Biochemist: The target is the phenylacetic acid degradation protein from Paracoccus: MGIRILHADRDAVAATMPAVEGLSNRNGVLHGGAIMGLADHVGGTAATINLGPGQATTTLESKTNFLRPIRIGDTAHARCVALHRGRTAMIWQTTITRDDGKVAAIVTQTQMILEWRDGG

The starting nanobody, numbered sequentially, is: QVKLEESGGGSVQAGGSLRLSCAASGHISDDFSIGWFRQVPGKEREGVARIIPRFDVPWYADSVRDRFTISQDNAKNTVYLQMNSLKLEDTAIYYCTLESTSFHSRFSGPVVWGQGTQVTVSS

The predicted pose of the binder on its target:
């Protein structure tokens, strides 16, 4: 999918994904599934950065609002930030913008924190 | 196959410092983290610290935050745990671990464990 992480730390993950023909729908715009895949990648990265040893994450919920199209030849710009970081769950929000700076999608994800248990 | 070798354990008085090393043999891909667990006899192993080498981002358990520092030397394929202001309750066997950072895979815990190194803190 051509996703490139530009920045990643505990508080934020930024990435790009070029809107290429292989990710197009019939109307010459970036497929909604590709937008969701980009958000899942940055949200998963952000959640993973916030895990300790023996912890994992799984997505409980992901909601996408598709607001504007991203045309083939443009680039999707994702920025993911925490809305909540708890002991058992985290909430991450990814804003996806076009090259012109306009918001194309907003994705909110709930990530559960799982613990590995010794002996098992 | 990756192997992990710990060193640097030993005995120290409370308030003292030790530096643990974890040397990895073999290739470690970008989708892994290197961390430390510790185990007090009769208790479950607990996570202490972890670094994600790709992003150079540390994590610390609350009980060791501000006292322990995890760092890496990519040239030596080695991760360090600097332990300062050691307390009696830090006495444990410390294990270096390798874990997948894949965020969609089924979780099975650490995939590689070192042999463990004893840290003993006395008054």
């Amino acid at each position: 999918m051509g996703i490139r992480i530009l920045h990643a730390d505990r508080d934020a993950v930024a990435a790009t994904m070029p809107a290429v023909e292989g990710l197009s729908n019939r109307n010459g715009v970036l497929h909604g599934g590709a937008i969701m895949g980009l958000a899942d990648h940055v949200g998963g990265t952000a959640a993973t950065i916030n895990l300790g040893p023996g912890q994992a994450t799984t997505t409980l919920e992901s909601k996408t609002n598709f607001l504007r199209p991203i045309r083939i030849g443009d680039t999707a710009h994702a920025r993911c930030v925490a809305l909540h970081r708890g002991r058992t769950a985290m909430i991450w929000q990814t804003t996806i913008t076009r090259d012109d700076g306009k918001v194309a999608a907003i994705v909110t994800q709930t990530q559960m924190i799982l613990e590995w248990r010794d002996g098992g | 196959q990756v192997k992990l070798e710990e060193s640097g354990g030993g005995s120290v008085q409370a308030g003292g410092s030790l530096r643990l090393s974890c040397a990895a043999s073999g290739h470690i891909s970008d989708d892994f983290s290197i961390g430390w667990f510790r185990q007090v006899p009769g208790k479950e192993r607990e996570g202490v610290a972890r670094i994600i080498p790709r992003f150079d981002v540390p994590w610390y358990a609350d009980s060791v935050r501000d006292r322990f520092t995890i760092s890496q030397d990519n040239a030596k394929n080695t991760v360090y745990l600097q332990m300062n202001s050691l307390k009696l309750e830090d006495t444990a066997i410390y294990y270096c671990t390798l874990e997948s950072t894949s965020f969609h895979s089924r979780f099975s815990g650490p995939v590689v464990w070192g042999q463990g190194t004893q840290v003993t803190v006395s008054s």

Structural biologist: All structures and outcomes here are model predictions, so experiments might disagree.

Biochemist: Is the F55Y + V57E + W59T variant worse at binding than the starting design?

Structural biologist: No, it is predicted to be better, and becomes the best design so far. Binder E57 keeps valine's contact with target I49 and adds a hydrogen bond to target R10's backbone, despite the like-charged D9 nearby. Binder T59 gives up tryptophan's contacts with target G52 and P53 but hydrogen-bonds to L51's backbone. Binder Y55 sits as phenylalanine does, so the new bonds may explain the gain.

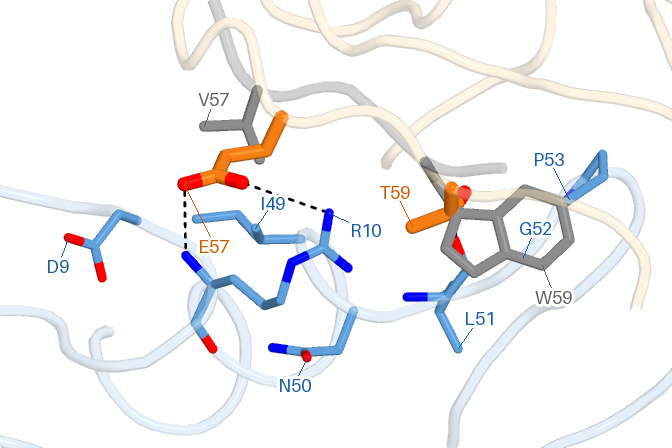
V57E + W59T near target D9, R10, I49 and L51, with old side chains gray, new ones orange and target residues blue. The close-ups each come from a single predicted structure, whose polar contacts are dashed; the text follows the consensus of the predictions, so the two can differ.

Biochemist: Does S29G + P58S + S105D undermine that design?

Structural biologist: No, it builds on it in the predictions, and all three carry forward. Binder S58 makes a backbone hydrogen bond to target R10, which proline only grazes. Removing proline frees a backbone NH, which may help. Neither other position has a lasting target contact.

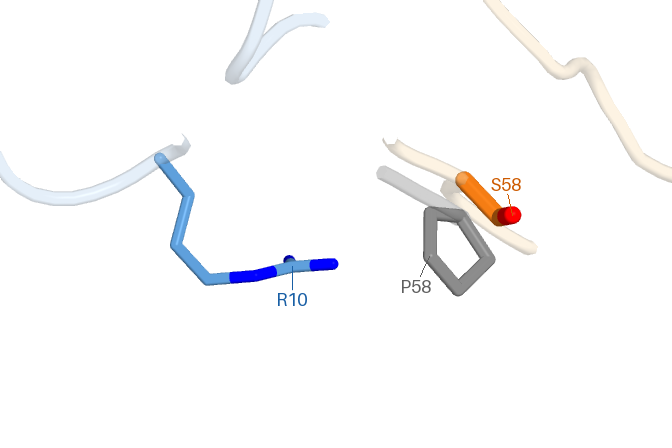
P58S beside target R10.

Biochemist: Tell me if R50E + F103H + F107Y compromises binding.

Structural biologist: Yes, predicted binding is compromised. Binder E50 loses arginine's hydrogen bonds to the backbone of target T48 and L51, and Y107 leaves target T58 and L114. A new bond from binder H103 to target D40 apparently cannot compensate.

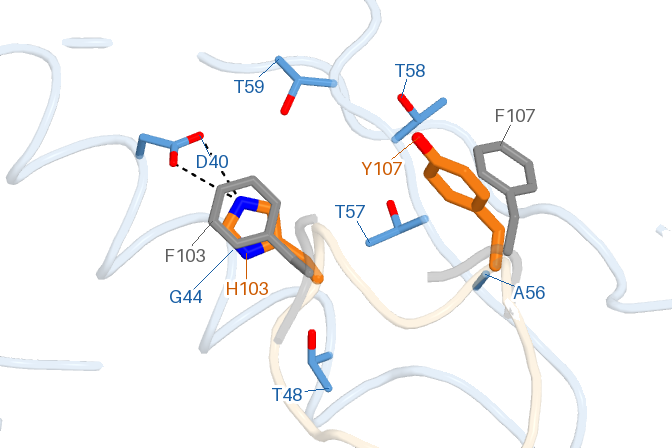
F103H + F107Y near target D40, G44, A56 and T58.

Biochemist: Would R50G + R106G + F107I outcompete the best design so far?

Structural biologist: No, it is expected to lose badly. The glycines remove binder R50's bonds to the target backbone and R106's bond to target T58, and may loosen their loops. Binder I107 still finds a surface along target A56 and L114 to W116.

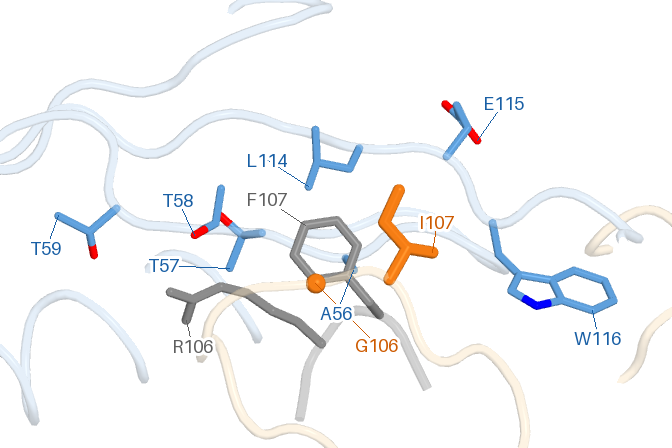
R106G + F107I near target A56, T58, L114 and W116.

Biochemist: Does P53V + G109Y + P110K help or hurt?

Structural biologist: It hurts predicted binding. Binder Y109 gains contact with target A56 and W116, but K110 loses proline's hold on that tryptophan, plausibly the greater cost. Binder position 53 stays outside the interface.

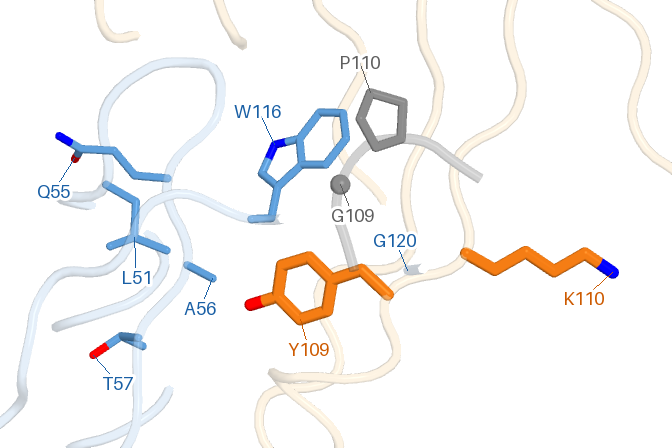
G109Y + P110K near target A56 and W116, with the old binder laid onto the new pose.

Biochemist: Is T59W + R106S + P110K worse than the best design so far?

Structural biologist: Yes, it is predicted to be far worse. Each substitution removes something: the bond to target L51's backbone, the bond to target T58, and a contact with target W116, respectively. This trial cannot apportion the blame.

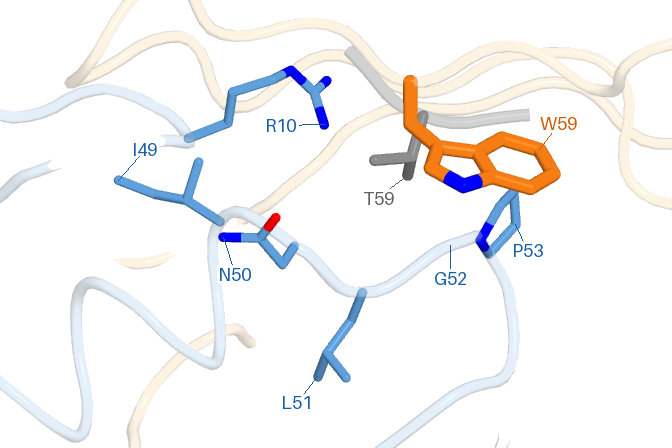
T59W near target L51, G52 and P53.

Biochemist: Does T59W + F103G + F107Y undermine the interface?

Structural biologist: Yes, modelled binding weakens. Binder W59 bonds to the backbone of target I49 instead of L51, while G103 has no ring to lay against target D40 and G44. Binder Y107 keeps target L114 but loses target T58.

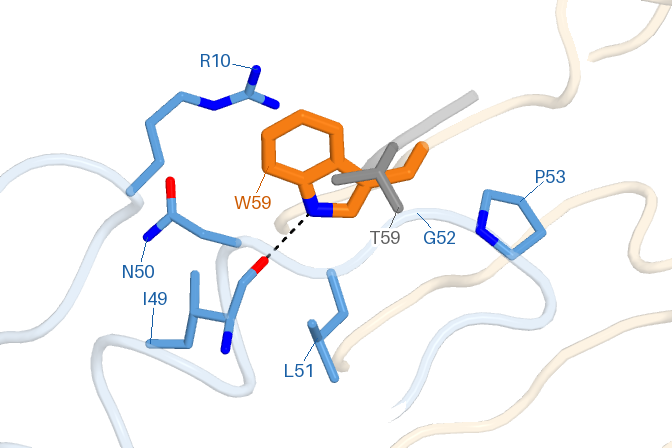
T59W near target R10, I49, N50 and G52.

Biochemist: Tell me if R54A + S58T + F107V compromises binding.

Structural biologist: It does, by prediction. Binder T58 preserves the backbone bond to target R10, and R54A loses only a glancing contact. The smaller binder V107 reaches target L114 but no longer target T58, a possible cause.

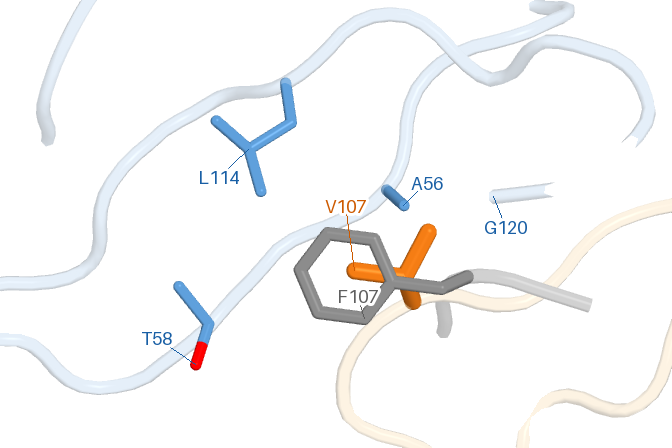
F107V near target T58 and L114.

Biochemist: Would R54L + T59W + T101Q outcompete the best design so far?

Structural biologist: No, it is predicted to lose by a wide margin. Binder Q101 gains a hydrogen bond to target T48, but the bonds from binder positions 59 and 57 to the backbone of target L51 and R10 disappear. The bulky tryptophan may disturb its neighbor.

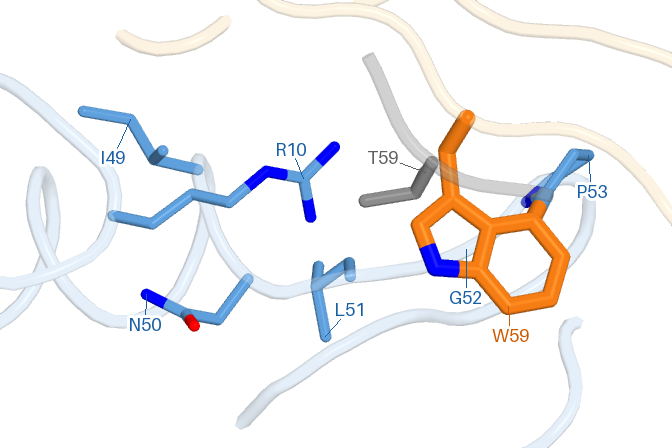
T59W near target R10, L51, G52 and P53.

Biochemist: Does R54V + F107M + S108V help or hurt?

Structural biologist: Neither: predicted binding is about the same, so the substitutions are not kept. Binder M107 loses the ring's contacts with target T58 and L114, while V108 gains a backbone bond to target W116. These may cancel out.

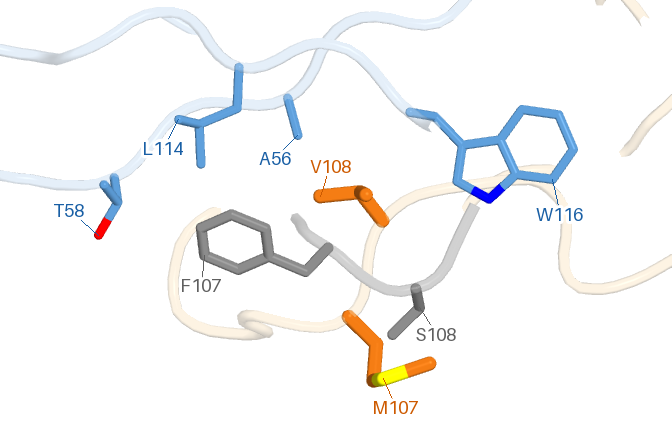
F107M + S108V near target T58, L114 and W116.

Biochemist: Is S33A + F107Y + V111A worse than the best design so far?

Structural biologist: No, it is predicted to be better, and carries forward. The ring at binder position 107 moves from target T58 and L114 onto A56 and W116. Neither alanine site has a stable target contact, before or after. Since F107Y also appears in two losing trials, its value may depend on the accompanying substitutions.

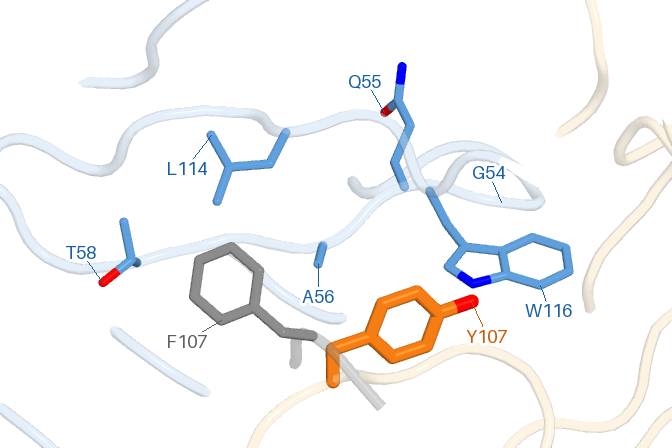
F107Y near target A56, T58, L114 and W116.

Biochemist: Does T101Y + F103T + G109L undermine that design?

Structural biologist: Yes, according to the predictions. Binder Y101 still meets target T48, T103 adds a hydrogen bond to target H41, and L109 reaches target A56 and W116. The cost may lie in losing the ring at 103, or in binder R45's reduced contact with target D118.

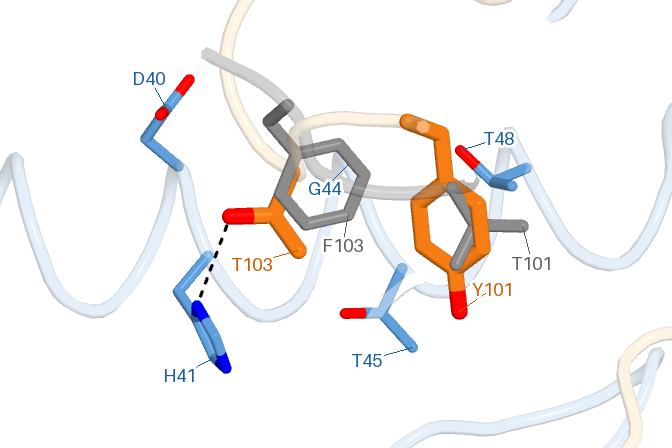
T101Y + F103T near target H41, G44 and T48.

Biochemist: Tell me if S58N + F103S + Y107D compromises binding.

Structural biologist: Yes, computed binding suffers. Binder N58 retains the backbone bond to target R10, but S103 lets go of target H41 and G44, and D107 only brushes target W116. Small polar groups probably cannot cover these surfaces as rings do.

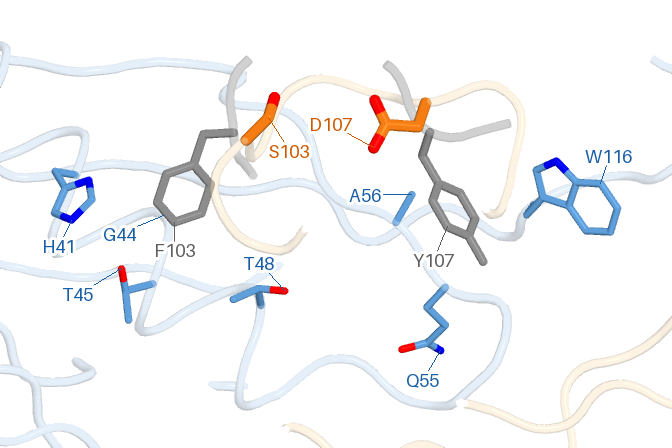
F103S + Y107D near target H41, G44, A56 and W116.

Biochemist: Would R50I + E57D + Y107F outcompete the best design so far?

Structural biologist: No, it is expected to fall far behind. Its placement on the target is too uncertain for contacts to explain why. Chemically, isoleucine cannot reproduce binder R50's side-chain hydrogen bonds, and aspartate has less reach than E57, which in the best design so far also forms a salt bridge with target R10.

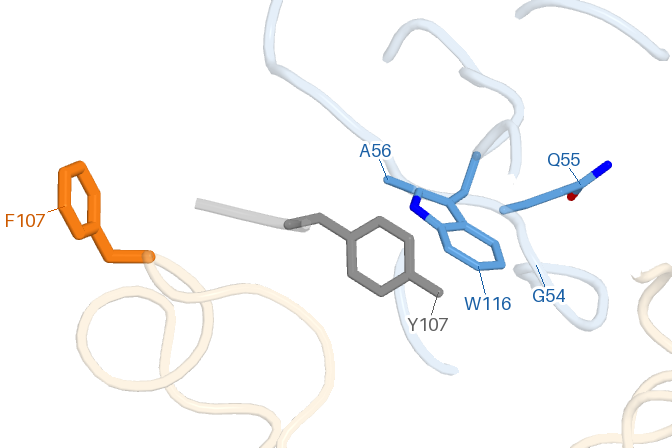
Y107F near target A56 and W116, with the variant laid onto the earlier design's pose.

Biochemist: Does E57V + T59W + F103S help or hurt?

Structural biologist: It hurts predicted binding greatly. Binder V57 and W59 still touch the target, but without the salt bridge to target R10 or the bonds to the R10 and L51 backbone. Binder S103 also loses target H41 and G44.

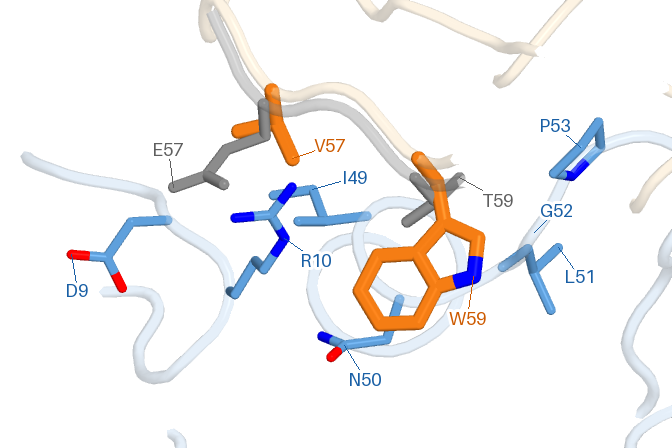
E57V + T59W near target R10, I49 and L51.

Biochemist: Is Y107H + S108W + G109I worse than the best design so far?

Structural biologist: Yes, it is modelled as worse. Binder H107 shifts from target A56 and W116 to T58, and binder F103 loses target G44. Those losses may outweigh binder W108's new contacts with target T48 and L51. Binder I109, like glycine, only skims target W116.

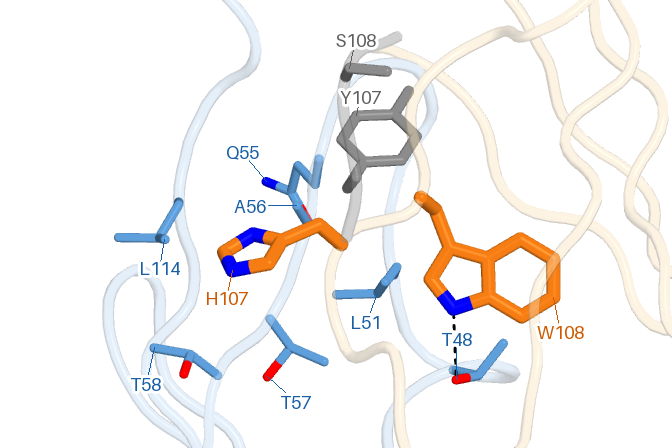
Y107H + S108W near target T48, L51, A56 and T58.

Biochemist: Does E57P + S58A + G109I undermine the interface?

Structural biologist: Yes, severely, in the predictions. Binder positions 57 and 58 lose their hold on target D9, R10 and I49, although binder I109 now rests on target W116. Proline removes the carboxylate and may also distort this stretch of CDR2.

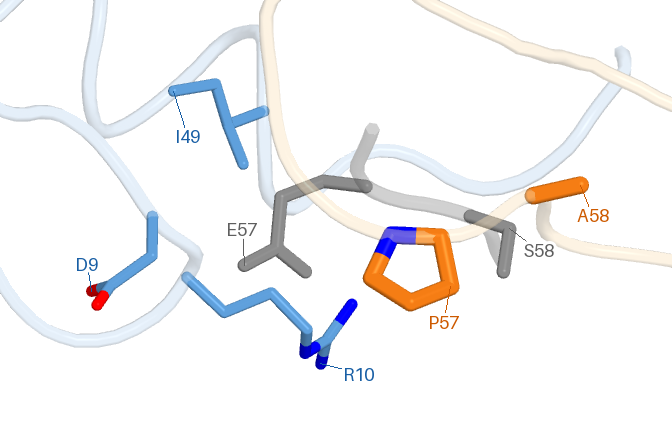
E57P + S58A near target D9, R10 and I49.

Biochemist: Which design is best overall?

Structural biologist: The one carrying S29G + S33A + F55Y + V57E + P58S + W59T + S105D + F107Y + V111A. It is predicted to bind far better than the start, with a confidently modelled interface: QVKLEESGGGSVQAGGSLRLSCAASGHIGDDFAIGWFRQVPGKEREGVARIIPRYDESTYADSVRDRFTISQDNAKNTVYLQMNSLKLEDTAIYYCTLESTSFHDRYSGPAVWGQGTQVTVSS

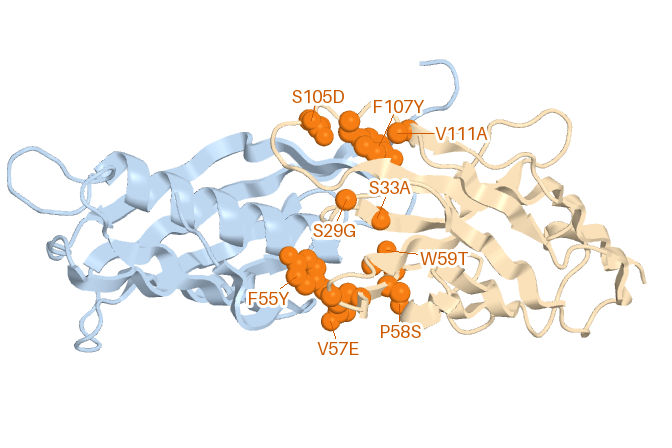
The final complex, with the target pale blue, the binder pale orange and side chains that differ from the start as orange spheres.

Biochemist: What does this target want from a binder?

Structural biologist: Substitutions come in threes here, so individual preferences are inferences. In CDR2, the predictions favor polar groups that bond to exposed target backbone: binder R50 to target T48 and L51, binder T59 to target L51, and binder E57 to target R10, with a salt bridge as well. Binder S58 adds its own backbone bond, while binder I52 and Y55 cover target I49.

In CDR3, they favor aromatic rings: binder F103 against target H41 and G44, and binder Y107 against target A56 and W116. Binder F37, P110 and W113 also gather around that tryptophan, and binder R45 pairs with target D118.

They disfavor replacing binder R50 or E57, or putting tryptophan at 59, small residues at 103 or lysine at 110. New contacts elsewhere generally fail to make up for those losses.